# Substitution trials on an antibody Fv against a nuclease-domain protein

The target was a Phage-Barnase-EndoU-ColicinE5/D-RelE like nuclease 3 domain-containing protein, or possibly one domain of it. All structures and outcomes here were computed by a structure prediction model, and real binding may differ.

Target sequence: MNKITAAGYDPLIKRDGNVFNKYGEPLADSREVAELLSVDHSRLVEDIYDLEVPDDIYFANFTPDFVREGRKFIWVFYMTHIGYDLLVRKYRKKPVRCREGVAKRDTVEGGVP

Starting design: VH: QVQLQESGPGLVKPSETLSLTCTVSGFSVIDSKLHWVRQAPGKGLEWLGVIFYGGITHYNTPFTSRLTISVDTSKNQFSLKLSSVTAADTAVYYCARFDWTYIKHWGQGTLVTVSS VL: EIVLTQSPDFQSVTPKEKVTITCRASQSVGKNLHWYQQKPDQSPKLLIKHRKPDNSGIPSRFSGSGSGTDFTLTINSLEAEDAATYYCQQTYDLTLTFGQGTKLEIK

Folding the sequences together gives this model.
């Protein structure tokens, strides 16, 4: 069982422009996910904050980080395949026009080597 | 158990450098976002700065010329140095850790008095 | 810099009453606003994160609401042990800021 700090803050491994969790799983960047789903990134981040899932699942599948965007730092989330699936279900339960729009799903799923 | 504990001299002379260390257990400094916050007697909380993985630091604007936050991964510690102190820097200093996107874990705080 | 302005600065209150503390941000912080309780000679304690109570033993009488620029901490039935100073804090920007604090005392 992860301790509170380990469960709530998993290390990110950044390699060759990709991000991995400590288990070696490639993670999807919330900015790219927002683009894929055609939603505002800040809205997507708020939806991640508001997900109703058990804490152990939540912390294992979503890892926040501050990243530089221009002159500011913003919060992003790196998510596993399971995290992405949990998030997408939120949009699919509501008739959100952007869930199928212009995006290809295979480029965002945590399948990046 | 996540724990943070501040240590360092409780008295510092004006114009000298205030130096504090935060010793942590239950997590690794290498993968954490670690903060210093202070509180002058009878006053509110003032955020000083953060250090996170890779040694990236960000400081509150009034302190950018005087503040250094650093990490020692071999000792699992991080530290604060504040140069050219005055009586206005007298405060209780806290080290603290983000849990996810908010500060949850705080040290007990240590009073540093700047006095001749 | 995002300035957080709390209201009131001080309030003397009777047990069992409902207490409302507000925090107004100088720009939108979305849902990235948190509330801390600090009793004399103690470290701050996280009460509310992202408008939700922290699950670490926070009494149900504490609740948070709001988004954007206007936020409220509510204590539905004040207990004597709730006498403390309360701070809002935003993490929308990496330059974290706290409100100036609201001191509650028991009559």
């Amino acid at each position: 069982m992860n301790k509170i700090t380990a469960a709530g803050y998993d290390p990110l491994i950044k390699r060759d422009g990709n991000v991995f969790n400590k288990y070696g799983e490639p993670l999807a960047d919330s900015r790219e996910v927002a683009e894929l789903l055609s939603v505002d990134h800040s809205r997507l981040v708020e939806d991640i904050y508001d997900l109703e899932v058990p804490d152990d699942i939540y912390f294992a599948n979503f890892t926040p980080d501050f990243v530089r965007e221009g002159r500011k730092f913003i919060w992003v989330f790196y998510m596993t395949h399971i995290g992405y699936d949990l998030l997408v279900r939120k949009y699919r339960k509501k008739p959100v026009r952007c869930r199928e729009g212009v995006a290809k799903r295979d480029t965002v799923e945590g399948g990046v080597p | 158990q996540v724990q943070l504990q501040e240590s360092g001299p409780g008295l510092v002379k004006p114009s000298e450098t205030l130096s504090l260390t935060c010793t942590v257990s239950g997590f690794s400094v290498i993968d954490s976002k670690l903060h210093w916050v202070r509180q002058a007697p009878g006053k509110g909380l003032e955020w000083l700065g953060v250090i996170f993985y890779g040694g990236i630091t960000h400081y509150n604007t009034p302190f950018t010329s005087r503040l250094t936050i650093s990490v020692d991964t071999s000792k699992n510690q991080f530290s604060l140095k504040l140069s050219s102190v005055t009586a206005a820097d007298t405060a209780v200093y806290y080290c603290a850790r983000f849990d996810w996107t908010y500060i949850k874990h705080w040290g007990q705080g240590t009073l540093v008095t700047v006095s001749s | 810099e995002i300035v957080l302005t709390q209201s009131p600065d001080f309030q003397s209150v009777t047990p069992k009453e409902k207490v409302t503390i507000t925090c107004r941000a100088s720009q939108s912080v979305g849902k990235n606003l948190h509330w801390y309780q600090q009793k004399p000679d103690q470290s701050p304690k996280l009460l509310i994160k992202h408008r939700k109570p922290d699950n670490s033993g926070i009494p149900s009488r504490f609740s948070g609401s709001g988004s954007g620029t206007d936020f409220t901490l509510t204590i539905n039935s004040l207990e004597a042990e709730d006498a403390a100073t309360y701070y809002c804090q935003q993490t929308y920007d990496l330059t974290l800021t706290f409100g100036q604090g609201t001191k509650l005392e028991i009559k």

HC and LC denote the binder's heavy and light chains, each numbered sequentially.

The starting Fv sat on a largely aromatic surface. From CDR-H3, HC Trp100 lay against target Tyr58, Phe59, Pro64 and Phe77, while HC Phe98 and HC Thr101 met target Trp75. LC Asn32 and LC His50 touched target Tyr49, and LC Leu94 rested on target Phe66 and Phe73. Salt bridges joined HC Lys33 to target Asp65, LC Lys31 to target Asp50, and LC Lys52 to target Glu52.

## Trial 1

The variant with HC Arg97 to Tyr and LC Leu94 to Asn was predicted to bind far more weakly than the starting design, which remained the working design. HC Arg97 had made no stable target contact, whereas LC Leu94 had covered target Phe66 and Phe73. The variant could not be placed reliably. A polar amide probably suited those rings poorly, although either substitution could have been responsible.

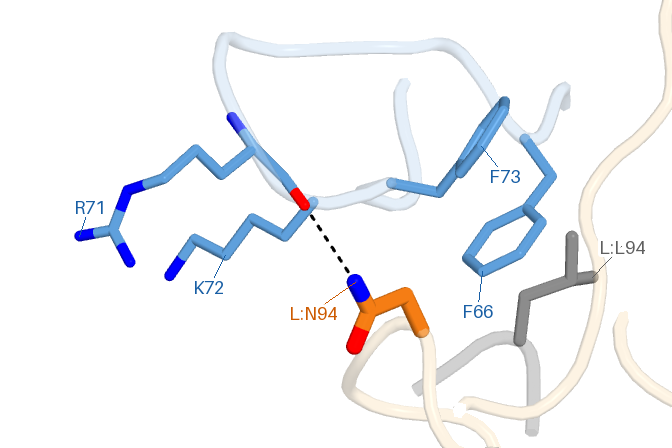
LC Leu94 to Asn, with the old side chain in gray, the new in orange, and target Phe66, Arg71, Lys72 and Phe73 in blue. In every panel, a dashed line is a polar contact in that particular model; a bond that most other predictions lack is treated as absent in the text.

## Trial 2

With HC Phe27 to Ala and HC Trp100 to Leu applied, predicted binding was greatly reduced, and no dependable pose emerged. Leucine probably could not fill the broad aromatic site that the indole had occupied. HC Phe27 had no lasting target contact, but removing its ring may also have unsettled CDR-H1.

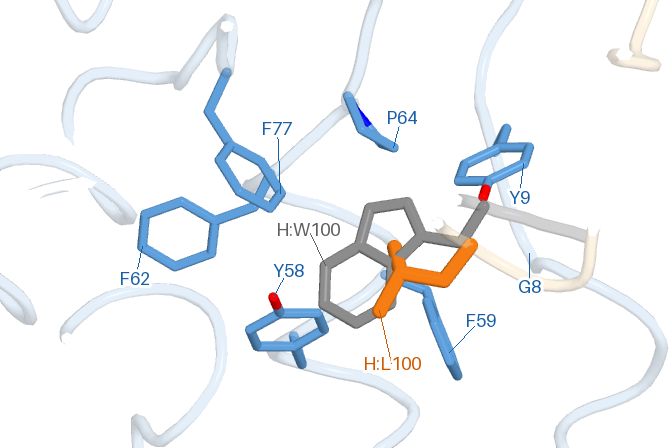
HC Trp100 to Leu among target Tyr58, Phe59, Phe62, Pro64 and Phe77.

## Trial 3

Predicted affinity class for HC Tyr53 to Gln with HC Arg97 to Ile: compromised. In CDR-H2, HC Tyr53 had hydrogen-bonded to target Lys14 and Asp65. The variant's placement was too uncertain to show whether glutamine kept those bonds, and losing the arginine at the base of CDR-H3 may have mattered indirectly.

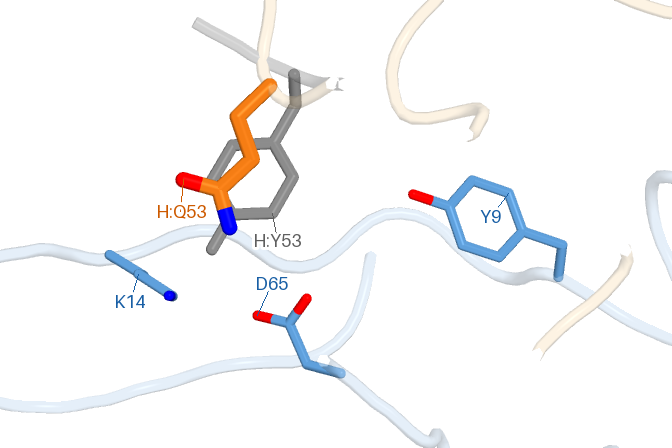
HC Tyr53 to Gln, overlaid on the earlier pose, near target Tyr9, Lys14 and Asp65.

## Trial 4

LC Thr91 to Arg left the Fv binding much less tightly in the prediction. This CDR-L3 residue had hydrogen-bonded to target Trp75 through its backbone. Arginine could in principle do the same, so its bulk or charge was the likelier problem, though there was no trustworthy pose to confirm this.

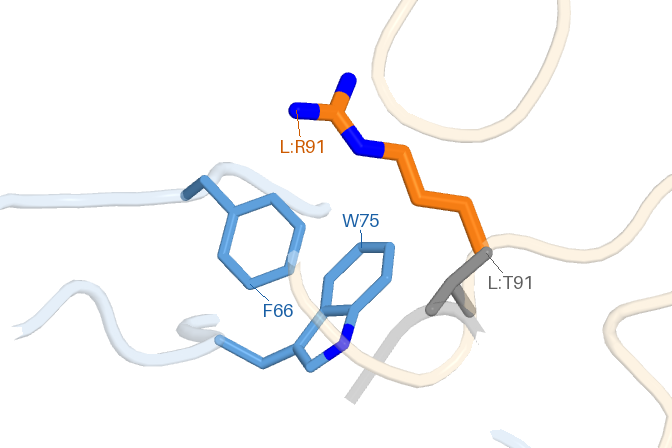
LC Thr91 to Arg beside target Phe66 and Trp75.

## Trial 5

For HC Ser32 to Val with HC Arg97 to Tyr, the computed binding verdict was strongly unfavorable. Neither original residue had consistently touched the target, and the variant had no clear placement, so contacts did not explain the loss. The shape of CDR-H1 or CDR-H3 may have changed.

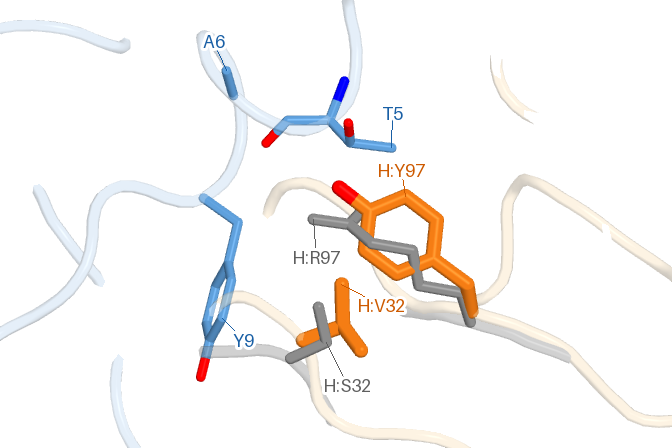
HC Ser32 to Val and HC Arg97 to Tyr, overlaid on the earlier pose, with target Thr5, Ala6 and Tyr9.

## Trial 6

HC Ser32 to Asp with LC Leu94 to Pro was expected to disfavor complex formation. The resulting pose was uncertain. Proline may have bent CDR-L3 or lacked leucine's reach toward target Phe66 and Phe73, but its effect could not be separated from the new charge in CDR-H1.

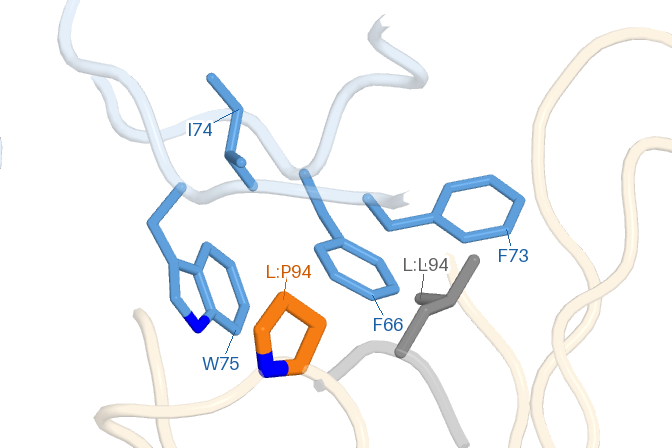
LC Leu94 to Pro near target Phe66, Phe73, Ile74 and Trp75.

## Trial 7

The HC Phe52 to Leu variant was predicted to bind more strongly than the working design and replaced it. In CDR-H2, phenylalanine had only grazed target Phe66 and Phe73, while leucine settled against target Phe73. The smaller, branched side chain probably fitted that ring better while keeping the contact hydrophobic.

Elsewhere, LC Arg51 gained contact with target Tyr58. HC Tyr53 lost its hydrogen bond to target Asp65, and HC Thr101 left target Tyr49, suggesting that neither contact was essential.

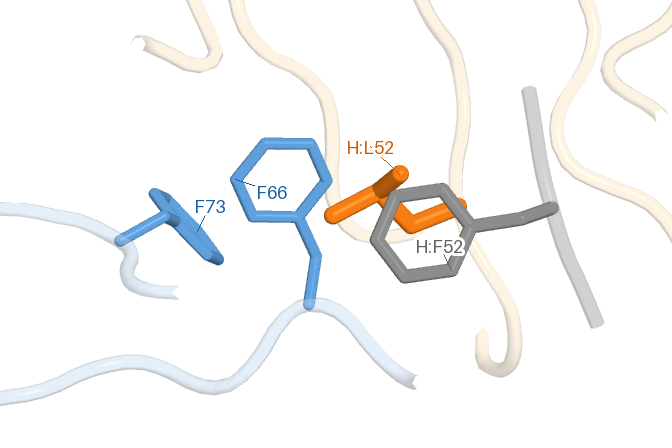
HC Phe52 to Leu beside target Phe66 and Phe73.

## Trial 8

With LC Lys31 to Leu and LC Asn55 to Asp applied, modelled binding was enhanced, and both were carried forward. In CDR-L1, the lysine's salt bridge to target Asp50 gave way to leucine packing against target Glu46 and Tyr49. The pose shifted: LC Arg51 now paired with target Asp50, giving up target Tyr58 and a hydrogen bond to the backbone of target Leu51. HC Thr101 regained target Tyr49.

LC Asn55 had made no stable contact, and the new aspartate lay near target Asp55, a pairing that should repel. Added nonpolar cover for target Tyr49, with a replacement salt bridge nearby, plausibly outweighed this, but neither substitution was tested alone.

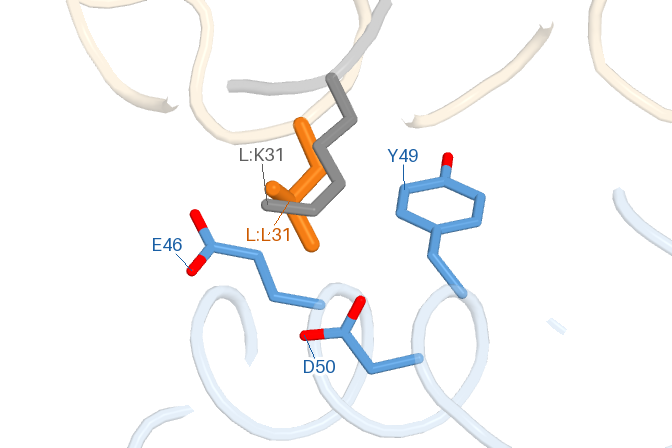
LC Lys31 to Leu with target Glu46, Tyr49 and Asp50.

## Trial 9

Predicted affinity class for HC Leu52 to Arg with LC Asn32 to Tyr: severely compromised. The leucine had contacted target Phe73, and the asparagine had both packed against and hydrogen-bonded to target Tyr49. No reliable complex emerged. Charge beside the first ring or crowding at the second could have been responsible.

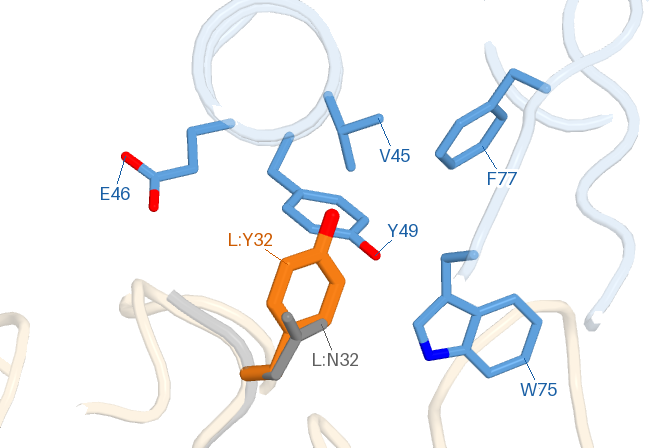
LC Asn32 to Tyr, overlaid on the earlier pose, near target Glu46, Tyr49, Trp75 and Phe77.

## Trial 10

HC Tyr53 to Pro with LC Thr95 to Pro left the Fv binding more tightly in the prediction, and both entered the working design. Neither position held a persistent target contact just before or after the change. However, LC Asp93 gained packing against target Lys72 and a hydrogen bond to the backbone of target Phe73.

Contacts lapsed between HC Leu52 and target Phe73, HC Phe98 and target Phe66, and HC Thr101 and target Tyr49. Proline restricts the backbone, so a better-set CDR-L3 or CDR-H2 was a plausible explanation, with each proline's share unknown.

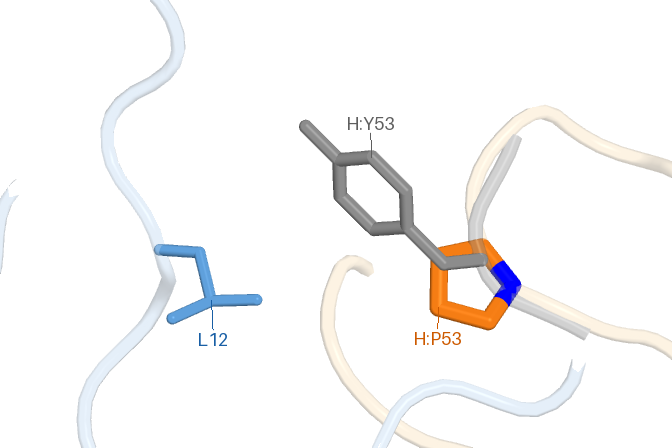
HC Tyr53 to Pro with target Leu12.

## Trial 11

For HC Asp99 to Leu with LC Asn32 to Gln, the computed binding verdict was strongly unfavorable. Glutamine kept the amide but extended it by one carbon, possibly spoiling the hydrogen bond to target Tyr49. HC Asp99 had no regular target contact but may have supported CDR-H3. Without a credible pose, both explanations stayed open.

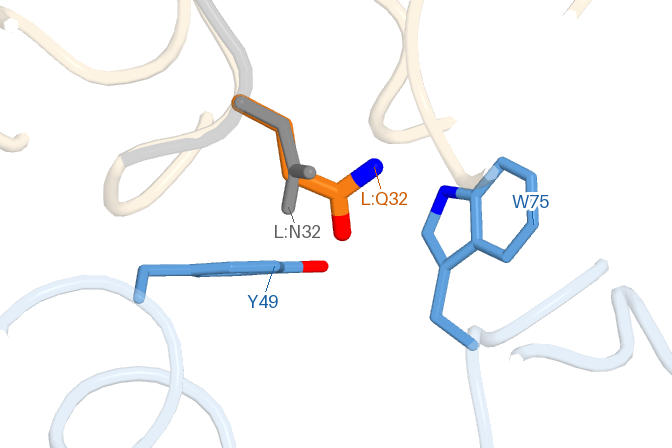
LC Asn32 to Gln, overlaid on the earlier pose, beside target Tyr49 and Trp75.

## Trial 12

LC Asn32 to Tyr with LC Asp55 to Glu was expected to disfavor complex formation heavily. The new contacts could not be established. Tyrosine may have crowded target Tyr49, while glutamate retained the negative charge that had faced target Asp55. Every replacement of LC Asn32 had accompanied a large predicted loss, though always with a second substitution.

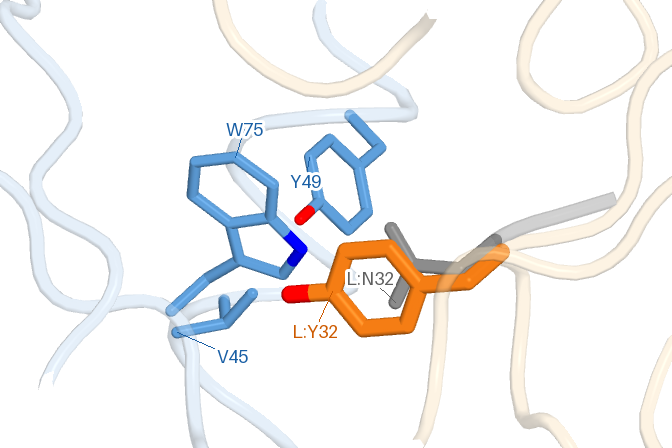
LC Asn32 to Tyr, overlaid on the earlier pose, with target Val45, Tyr49 and Trp75.

## Trial 13

The HC Lys33 to Trp variant was predicted to bind about as well as the working design and was not kept. By this stage the CDR-H1 lysine rested on target Trp75 without its original salt bridge. Tryptophan contacted target Phe66 instead, and HC Asp31 lost target Pro11. The larger ring apparently exchanged contacts for no net benefit.

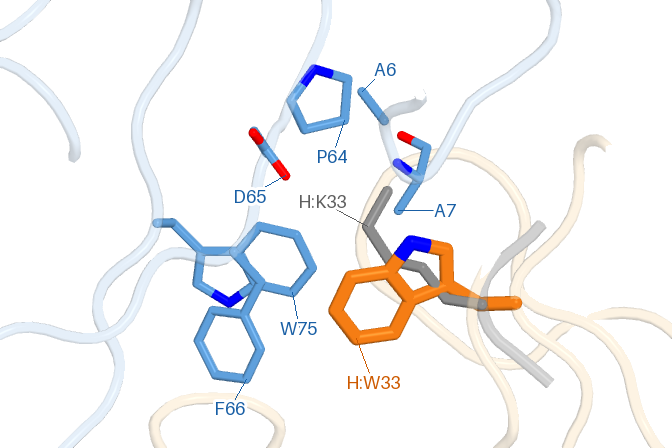
HC Lys33 to Trp among target Pro64, Asp65, Phe66 and Trp75.

## Trial 14

With LC Arg51 to Tyr and LC Tyr92 to Arg applied, predicted binding was sharply reduced, and the pose became unreliable. Neutral tyrosine could not reproduce the salt bridge from LC Arg51 to target Asp50. LC Tyr92 had only brushed target Phe66, Lys72 and Phe73, but arginine there may have been repelled by that lysine.

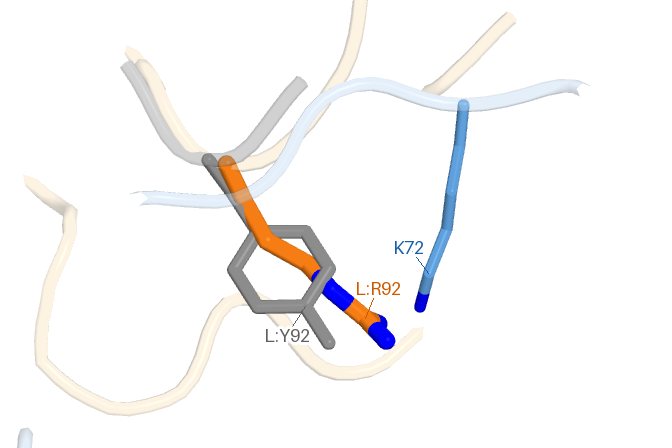
LC Tyr92 to Arg, overlaid on the earlier pose, near target Lys72.

## Trial 15

Predicted affinity class for HC His58 to Phe with LC Asp54 to Asn: severely compromised. Histidine had sat against target Phe73, which phenylalanine only skimmed. Asparagine removed a like-charge pairing with target Asp55 but formed no stable contact.

HC Trp100 lost target Ile48 and its hydrogen bond to the backbone of target Phe62. HC Asp31 lost target Pro11, although HC Thr101 regained target Tyr49. These scattered losses may have outweighed any relief of repulsion.

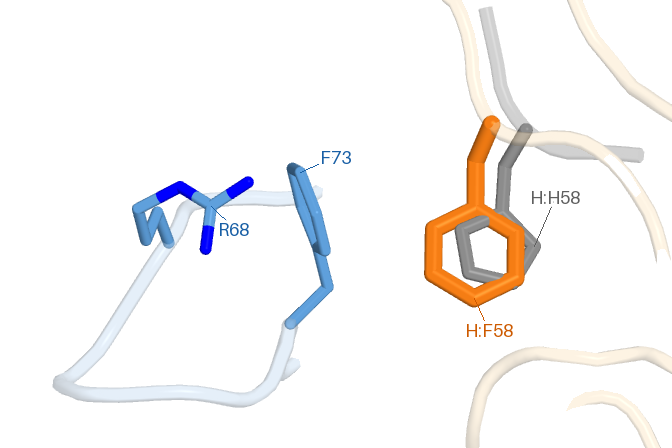
HC His58 to Phe beside target Arg68 and Phe73.

## Trial 16

HC Asp99 to Ile with HC Trp100 to Tyr left the Fv binding far less tightly in the prediction, and in a different pose. Tryptophan had been enclosed by target Ile48, Tyr49, Tyr58, Phe59, Phe62, Pro64 and Phe77, and had hydrogen-bonded to the backbone of target Phe62. Tyrosine reached only target Asp55 and Phe59. An aromatic ring alone seemed insufficient, although HC Ile99, which like the aspartate stayed off the target, may have altered the loop.

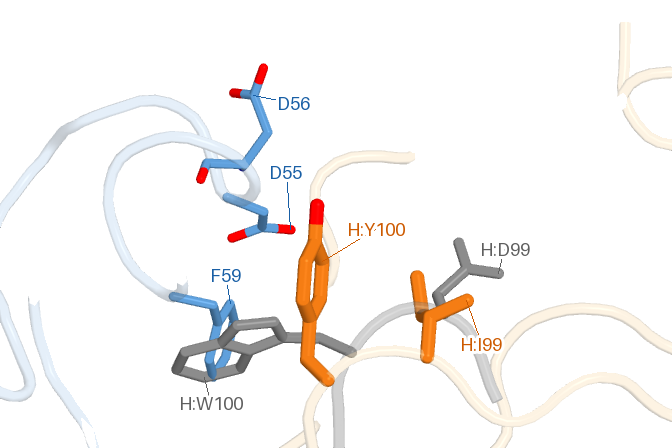
HC Trp100 to Tyr and HC Asp99 to Ile, with the old binder overlaid on the new pose, near target Asp55, Asp56 and Phe59.

## Final design

The best design came from trial 10. It carried HC Phe52 to Leu, HC Tyr53 to Pro, LC Lys31 to Leu, LC Asn55 to Asp and LC Thr95 to Pro. Its predicted binding was far better than the starting design's, and its interface was modelled with confidence.

Final sequence: VH: QVQLQESGPGLVKPSETLSLTCTVSGFSVIDSKLHWVRQAPGKGLEWLGVILPGGITHYNTPFTSRLTISVDTSKNQFSLKLSSVTAADTAVYYCARFDWTYIKHWGQGTLVTVSS VL: EIVLTQSPDFQSVTPKEKVTITCRASQSVGLNLHWYQQKPDQSPKLLIKHRKPDDSGIPSRFSGSGSGTDFTLTINSLEAEDAATYYCQQTYDLPLTFGQGTKLEIK

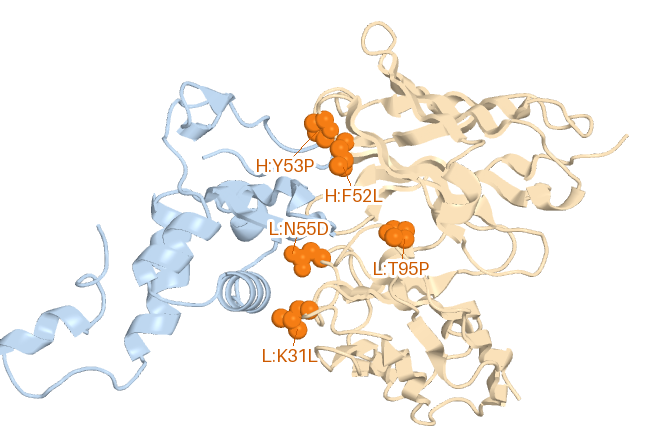
The whole final complex, with the target in pale blue, the binder in pale orange, and side chains that differ from the start as orange spheres.

## What the target wanted from a binder

The predictions favored a large indole at HC Trp100, filling the aromatic site and bonding to its backbone, with HC Phe98, HC Thr101 and a compact LC Thr91 around target Trp75. At target Tyr49, they favored the short amide of LC Asn32 alongside nonpolar LC Leu31, while positive LC Arg51 paired with target Asp50. Near target Phe73, the preferred set was HC Leu52, HC His58 and hydrophobic LC Leu94. HC Pro53 and LC Pro95 helped as a pair, probably through loop shape.

The clearest thing to avoid was arginine in place of LC Thr91, which was tested alone. Paired substitutions also argued against shrinking HC Trp100, enlarging LC Asn32, removing the charge of LC Arg51, or putting arginine near target Lys72 and Phe73. The predictions likewise favored retaining HC Arg97 and HC Asp99, which made no stable target contact but may have held CDR-H3 in shape.